The target was the serine/threonine-protein kinase RsbW from Thalassococcus.

Target sequence: MLADTALMVQDETIKPHGRGSAFETVMEPDFLAVRNTSLKIDNHLAAHQLPADDHQNCSIALTEALNNIVEHGFANLDSGEIRIALTVGVTTIRAVLTDDGRAMPGFQLPEGAAPDPIDLPEGGFGWFMIKSLSRSQTYERCGEMNVLTLEFSRGPAN

Starting minibinder: NGRYELPDTAKRLIAGGNIEVAAELIRQFFKYFDPESREEIREIVEATGNPELIEAFREAEAAVQ

In silico complex, binder last:
């Protein structure tokens, strides 16, 4: 076997200690599925002995991102798919959220906001959390797919 | 969806040590909290003894009076 196998392991930046650093799941684009997927993400993150704030940052930001995708990407659509790929590296947690919904115009505030949008800034809260808790955010529309990449810093395991 | 979880998010940020983000969340969104949640946030903020959180809370509380 060539050193290329070791490079594949190092792409995750976590030595193989019997725990995978990668997690992938597919969900339907509804809010119940966001809750269920958030639980799966939390279970995966818990296996990595992250500092509490690193775990919470990722959990909160990903839940808000998934809620935004469902709300804005799939409003009035009967079906679709959201794919989540999460990689826990040595210094970075990377999440790639892929969906076949409508293009997301840069996490704009929700249309048809709550009866008093200034008192309930939907979308604005979600953007605040995503941008505050992640190190970087990148969005691309690739054909009929949206790709949102979020990166989070992580501290050393103790 | 997350709107009714604003006070819980503030509590989670404080518990996780995200002081600067928690303070800013309180400054911007405290006015949307229900009265019970405002009191819970007061208790938590005061228990931390953290000057930045205490200042953010007092500013936010004053702004809703």
């Amino acid at each position: 076997m060539l050193a290329d196998t070791a490079l594949m392991v190092q792409d995750e930046t976590i030595k193989p200690h019997g725990r995978g650093s990668a997690f992938e799941t597919v969900m339907e684009p509804d809010f119940l599925a966001v809750r269920n997927t958030s639980l799966k993400i939390d279970n995966h993150l818990a296996a990595h002995q992250l500092p509490a704030d690193d775990h919470q940052n990722c959990s909160i930001a990903l839940t808000e991102a998934l809620n935004n995708i469902v709300e804005h990407g799939f409003a009035n659509l009967d079906s679709g798919e959201i794919r989540i790929a999460l990689t826990v590296g040595v210094t970075t947690i990377r999440a790639v959220l892929t969906d076949d919904g409508r293009a997301m115009p840069g996490f704009q505030l929700p249309e048809g906001a709550a009866p008093d949008p200034i008192d309930l800034p939907e979308g604005g809260f979600g953007w605040f959390m995503i941008k505050s808790l992640s190190r970087s955010q990148t969005y691309e529309r690739c054909g009929e797919m949206n790709v949102l990449t979020l990166e989070f810093s992580r501290g050393p395991a103790n | 969806n997350g709107r009714y979880e604003l006070p819980d998010t503030a509590k989670r940020l404080i518990a996780g040590g995200n002081i600067e983000v928690a303070a800013e969340l309180i400054r911007q969104f405290f006015k949307y909290f229900d009265p019970e949640s405002r009191e819970e946030i007061r208790e938590i903020v005061e228990a931390t003894g953290n000057p930045e959180l205490i200042e953010a809370f007092r500013e936010a509380e004053a702004a809703v009076q």

All structures here were computer models of the target with its binder, and all binding outcomes were predictions drawn from them, not measurements.

The first mutant, with methionine in place of the binder's Leu25, was probably a neutral change for predicted binding. Leu25, on the second helix, lay against the target's Phe128 and Met129. The mutant could not be positioned reliably, but methionine is greasy and of similar size, so it may have done the same job. The starting sequence remained the working design.

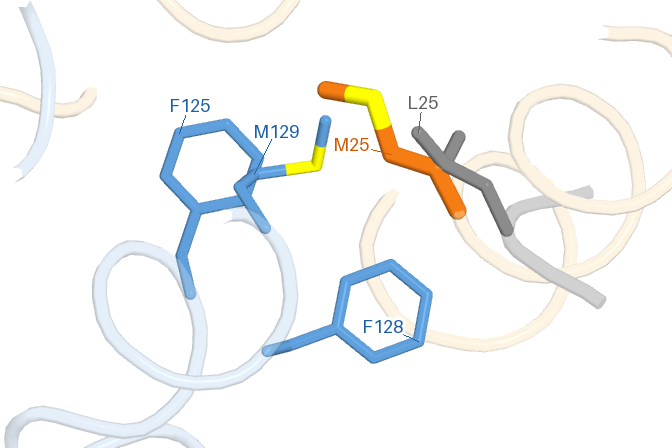
Methionine in place of Leu25 near the target's Phe125, Phe128 and Met129, with the old side chain gray, the new one orange and target residues blue. Here and below, any dashes link polar atoms that lie close in one sampled model; the text goes by what most predictions agree on, which may be fewer bonds.

The bottom line on lysine in place of Gly16 was poorer predicted binding. This glycine, in the binder's first helix, only grazed the target's Asp53 and Gln56. Lysine's contacts were uncertain, but the nearby acid evidently did not make a positive charge worthwhile, perhaps because a long side chain lacked room.

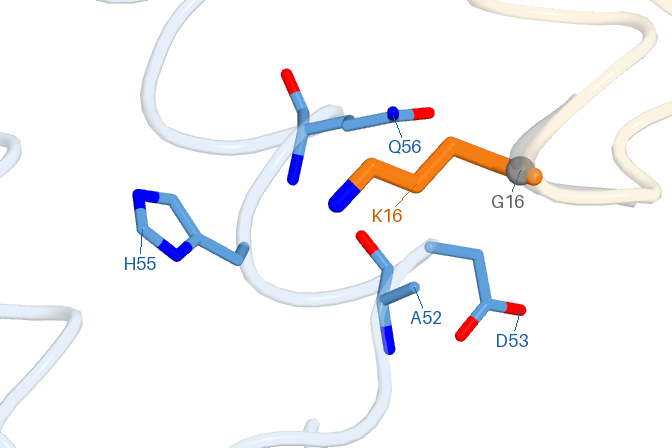
Lysine in place of Gly16, overlaid on the earlier pose near the target's Asp53 and Gln56.

Checked in silico, tyrosine in place of Gly16 looked like a downgrade. Again no trustworthy pose emerged. Since an uncharged ring and a charged chain had both fared badly beside the target's Asp53 and Gln56, bulk seemed the likelier problem.

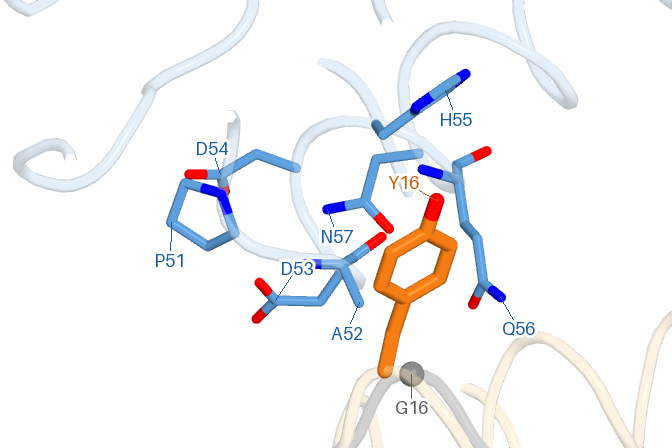
Tyrosine in place of Gly16, overlaid on the earlier pose near the target's Asp53, Gln56 and Asn57.

Next came glutamate in place of Gly16 with isoleucine in place of Leu25, which hurt predicted binding. Glutamate would have brought bulk and like charge toward the target's Asp53, while isoleucine, branching close to the backbone, might have fitted Phe128 and Met129 less well. With the pose unresolved, neither mutation could be singled out.

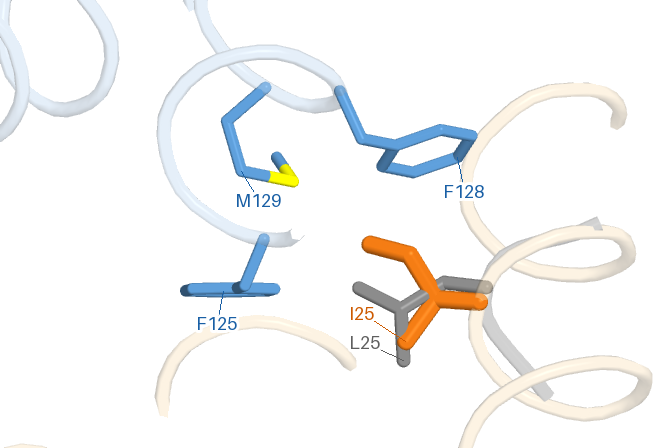
Isoleucine in place of Leu25, overlaid on the earlier pose near the target's Phe125, Phe128 and Met129.

According to the structural model, histidine in place of Val21 with tryptophan in place of Glu24 decreased binding. On the binder's second helix, Val21 had rested against the target's Leu133, and Glu24 against Phe128. The larger rings may have crowded that surface, although their placement was too doubtful to tell.

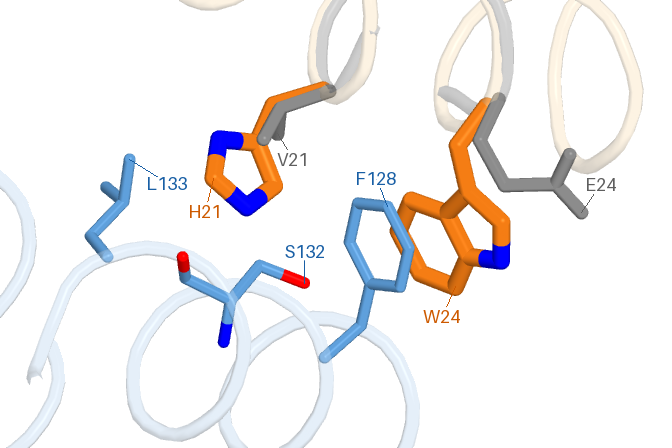
Histidine in place of Val21 and tryptophan in place of Glu24, overlaid on the earlier pose near the target's Phe128, Ser132 and Leu133.

Phenylalanine in place of Leu25, with threonine in place of Asp34, probably made a worse binder by prediction. Asp34, in a binder loop, had no lasting contact with the target. A rigid ring might have suited Phe128 and Met129 less well than leucine, but the model gave no dependable arrangement, and an effect on the loop was also possible.

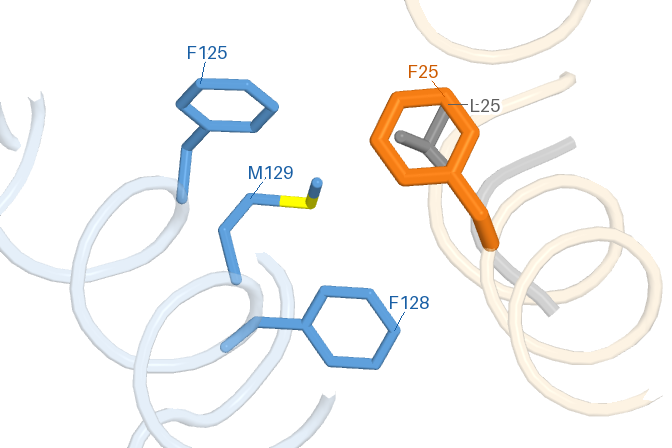
Phenylalanine in place of Leu25 near the target's Phe125, Phe128 and Met129.

For arginine in place of Leu25, the computed verdict was poorer binding. Its contacts could not be established, but it would have put a charge against the target's nonpolar Phe128 and Met129, where shedding water is costly. The mutants at this position together suggested a preference for a hydrophobic side chain of roughly leucine's size.

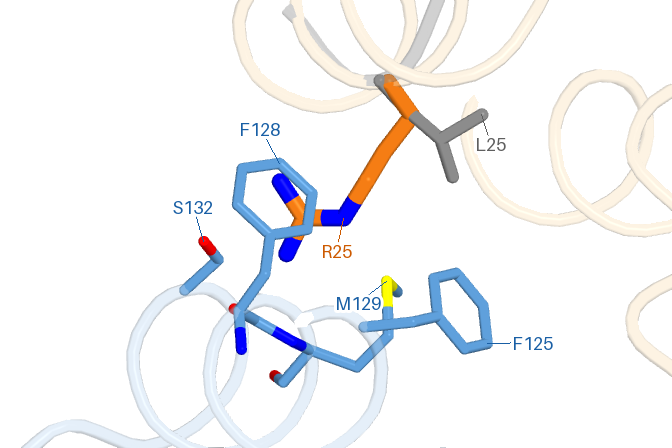
Arginine in place of Leu25, overlaid on the earlier pose near the target's Phe128, Met129 and Ser132.

In silico, serine in place of Arg12 with phenylalanine in place of Tyr32 looked like a wash. Arg12, on the first helix, had hydrogen-bonded to the target's Ser59 and leaned on Ile60, while Tyr32, on the second, met Leu120. Phenylalanine kept the ring, but serine gave up arginine's reach. The old contacts did not explain this tolerance, and the new ones were uncertain.

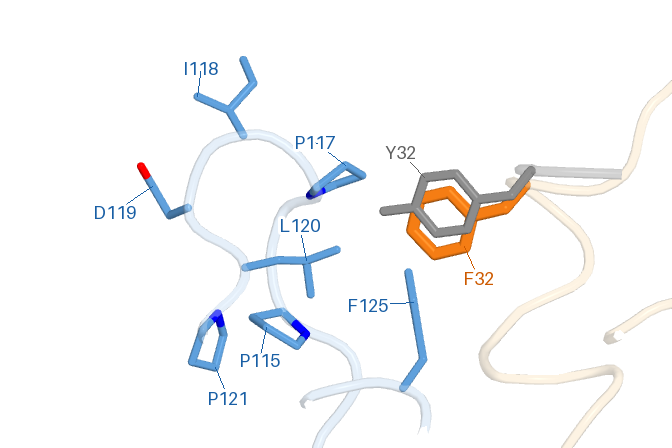
Phenylalanine in place of Tyr32 near the target's Pro115, Pro117 and Leu120.

Then there was isoleucine in place of Thr9 with methionine in place of Leu13, which was expected to hurt binding. Both sites lay on the first helix, where Thr9 sat against the target's Ile60 and Met129, and Leu13 brushed those residues and Leu133. No convincing pose was found, and I could only suspect that added bulk fitted this patch poorly, however greasy it was.

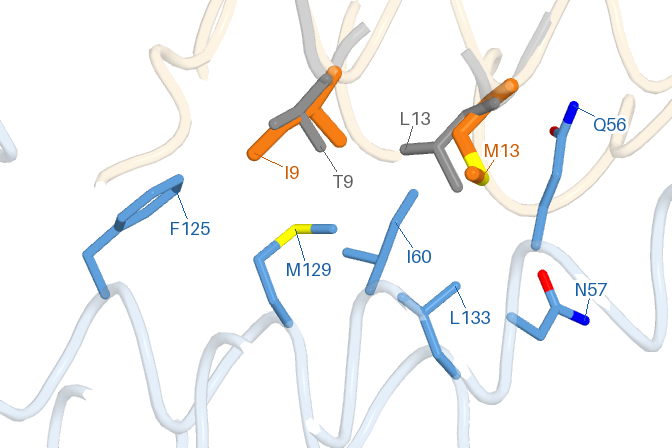
Isoleucine in place of Thr9 and methionine in place of Leu13 near the target's Ile60, Met129 and Leu133.

The model indicated that asparagine in place of Gln28 left binding essentially unaffected. Glutamine, on the second helix, had only skimmed the target's Phe128, and the shorter amide skimmed Phe128 and Ala114. One marginal contact had apparently been traded for something equally faint.

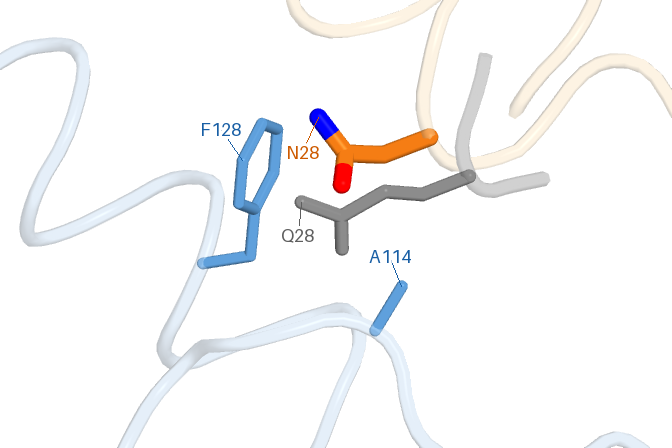
Asparagine in place of Gln28 near the target's Ala114 and Phe128.

Arginine in place of Gln65 was computed to be a probably neutral change. Neither side chain, at the binder's C-terminus, held any steady contact with the target, so the added charge presumably had no partner.

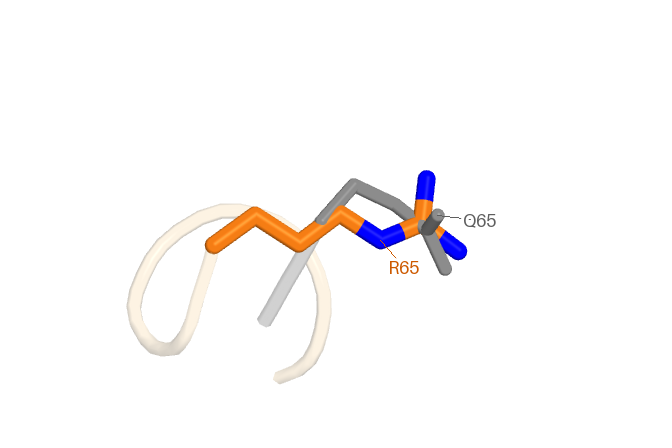
Arginine in place of Gln65, with no target residue close enough to be drawn.

The upshot of alanine in place of Gly16 was about the same predicted binding. Although the pose was unsettled, this fitted the idea of limited space beside the target's Asp53 and Gln56, with a methyl group tolerated where larger side chains were not.

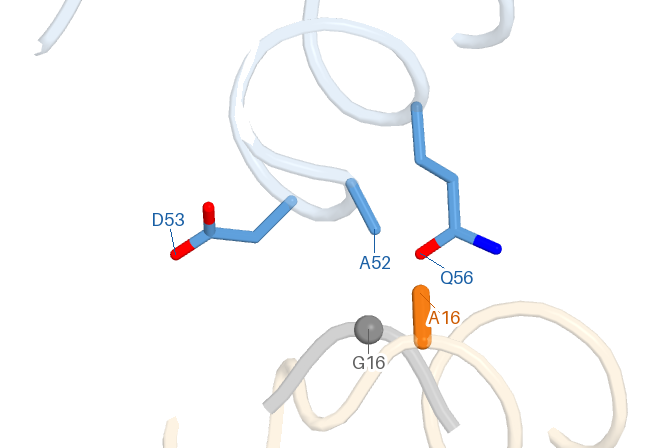
Alanine in place of Gly16 near the target's Ala52, Asp53 and Gln56.

When modelled, glutamate in place of Thr9 with isoleucine in place of Glu24 looked like a downgrade. The first would have put an acid by the target's Ile60 and Met129, not far from its Glu64, and the second changed the side chain lying on Phe128. Without a reliable pose, the blame could not be divided. The working design was still the starting sequence.

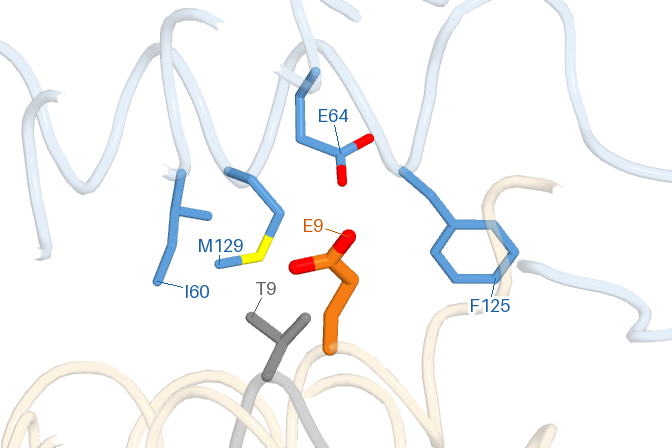
Glutamate in place of Thr9 near the target's Ile60, Glu64, Phe125 and Met129.

That brings me to serine in place of Thr9, which greatly helped predicted binding and became the working design. Serine kept the contact with the target's Met129, gave up Ile60 and hydrogen-bonded to Glu64. The binder shifted, bringing its Tyr4 onto the target's Leu120, Pro7 onto Phe125 and Ala10 onto Met129. Its Leu6 left Phe125, and its Asn18 lost a hydrogen bond to Asn57.

Removing threonine's methyl group may have let the helix settle while keeping a hydroxyl for the acid. That would also fit the poor showing of the mutants carrying larger side chains here, though each had a second mutation.

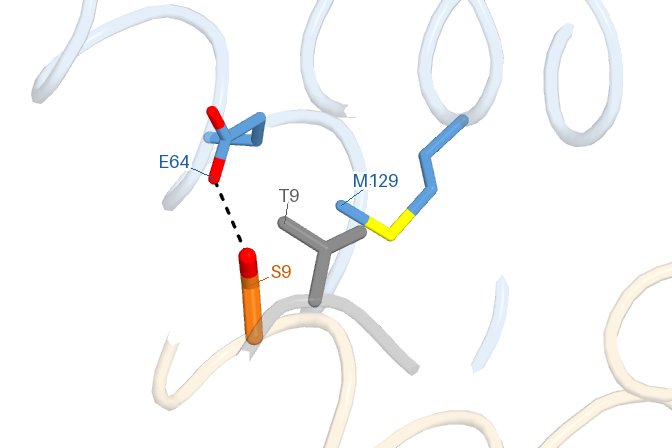
Serine in place of Thr9 near the target's Glu64 and Met129, with the old binder overlaid on the new pose.

According to the model, serine in place of Glu5 with lysine in place of Asn18 increased binding, and both were carried forward. Position 5, in the N-terminal loop, went from grazing the target's Phe125 to grazing Glu122 as well. In the loop between the first two helices, Asn18 had only brushed the target's Asn57 and Leu133. Lysine formed a salt bridge with Asp53, hydrogen-bonded to that residue's backbone and to Asn57, and lay along Gln56, Asn57 and Leu133.

The pose moved again. The binder's Arg3 paired with the target's Glu71, Ser9 met Phe125 and Arg12 met Thr63, while the recent Tyr4 and Pro7 contacts and the Ser9 bond to Glu64 disappeared. Lysine's long stem and charged tip seemed well matched to this spot, but removing an acid near Glu122 could also have contributed.

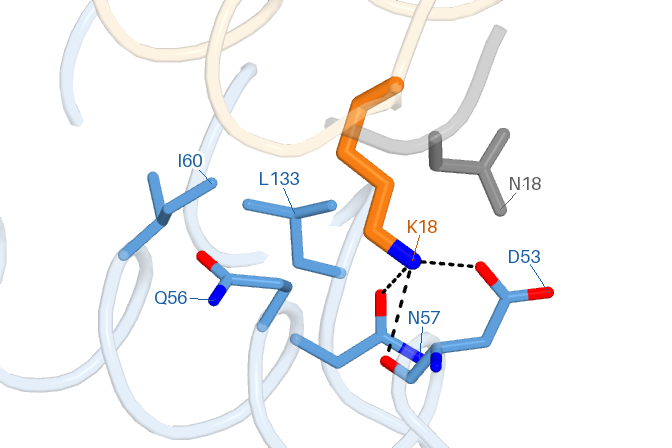
Lysine in place of Asn18 near the target's Asp53, Gln56, Asn57 and Leu133.

Phenylalanine in place of Leu6 was predicted to give a better binder and joined the working design. Leu6, on the first helix, was by then back against the target's Phe125, and the ring kept that partner, plausibly offering it a broader face. Elsewhere, the binder's Ser9 regained its hydrogen bond to Glu64, Tyr4 met Arg35 and Tyr32 reached Ala114.

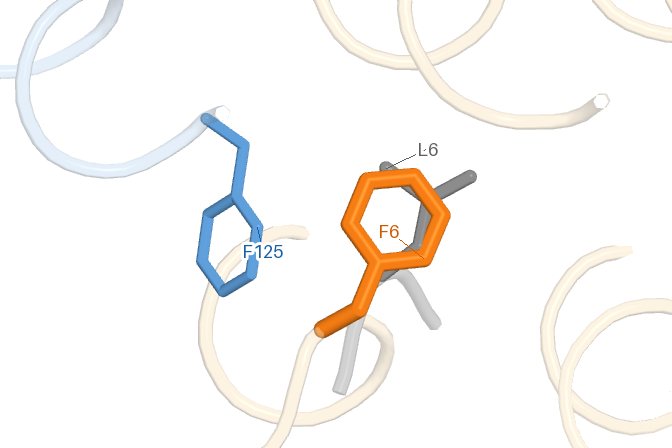
Phenylalanine in place of Leu6 beside the target's Phe125.

The bottom line on leucine in place of Phe29 was much poorer predicted binding, and the phenylalanine stayed. From the second helix, its ring had nestled among the target's Ala113, Ala114, Gly124, Phe125 and Phe128, whereas leucine reached only Phe125. The binder's Ser9 also lost Phe125, Gln28 lost Phe128 and Tyr32 lost Ala114. The ring seemed to fill a recess and steady the surrounding interface in a way leucine could not.

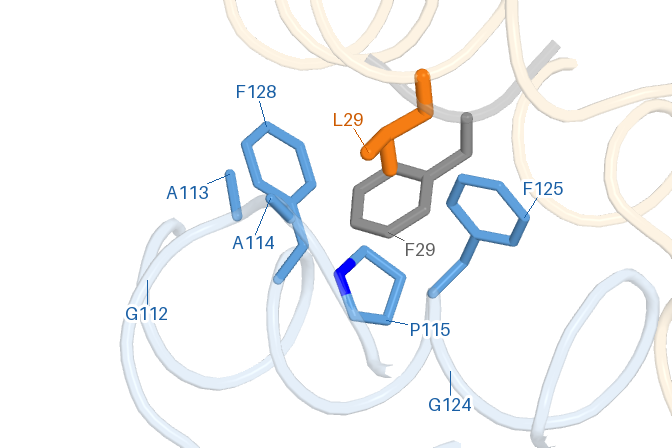
Leucine in place of Phe29 near the target's Ala113, Ala114, Gly124, Phe125 and Phe128.

The best design overall therefore carried serine in place of Glu5, phenylalanine in place of Leu6, serine in place of Thr9 and lysine in place of Asn18. Its predicted binding was far better than at the start, and its interface was modelled with confidence.

Final sequence: NGRYSFPDSAKRLIAGGKIEVAAELIRQFFKYFDPESREEIREIVEATGNPELIEAFREAEAAVQ

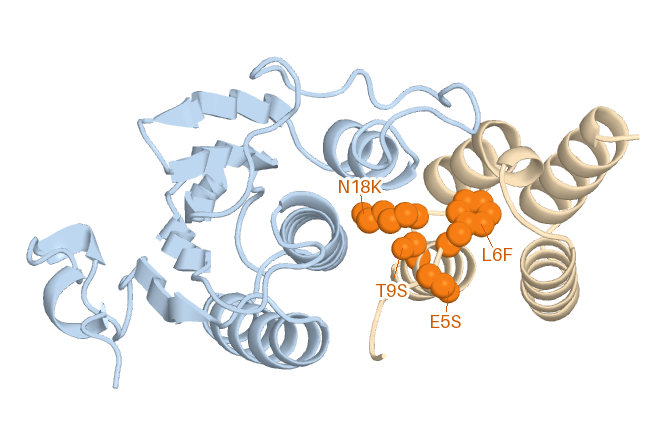
The whole final complex, with the target pale blue, the binder pale orange and side chains differing from the start as orange spheres.

Above all, the predictions favored hydrophobic cover for the target helix bearing Phe125, Phe128, Met129 and Leu133. That meant aromatic rings at binder positions 6 and 29 and a leucine-like side chain at 25, supported in the final model by Leu13 and Phe33, with Tyr32 along the target loop from Ala114 to Pro117. Toward the acidic residues, they favored a small hydroxyl at position 9 for Glu64 and, though it was tested only in a pair, lysine at 18 for Asp53 and Asn57. The binder's Arg3 supplied a further salt bridge to Glu71.

The predictions argued against anything larger than alanine at position 16, arginine at 25 and loss of the ring at 29. Less firmly, since the mutations came in pairs, they discouraged larger side chains at 9 and bulky rings at 21 and 24.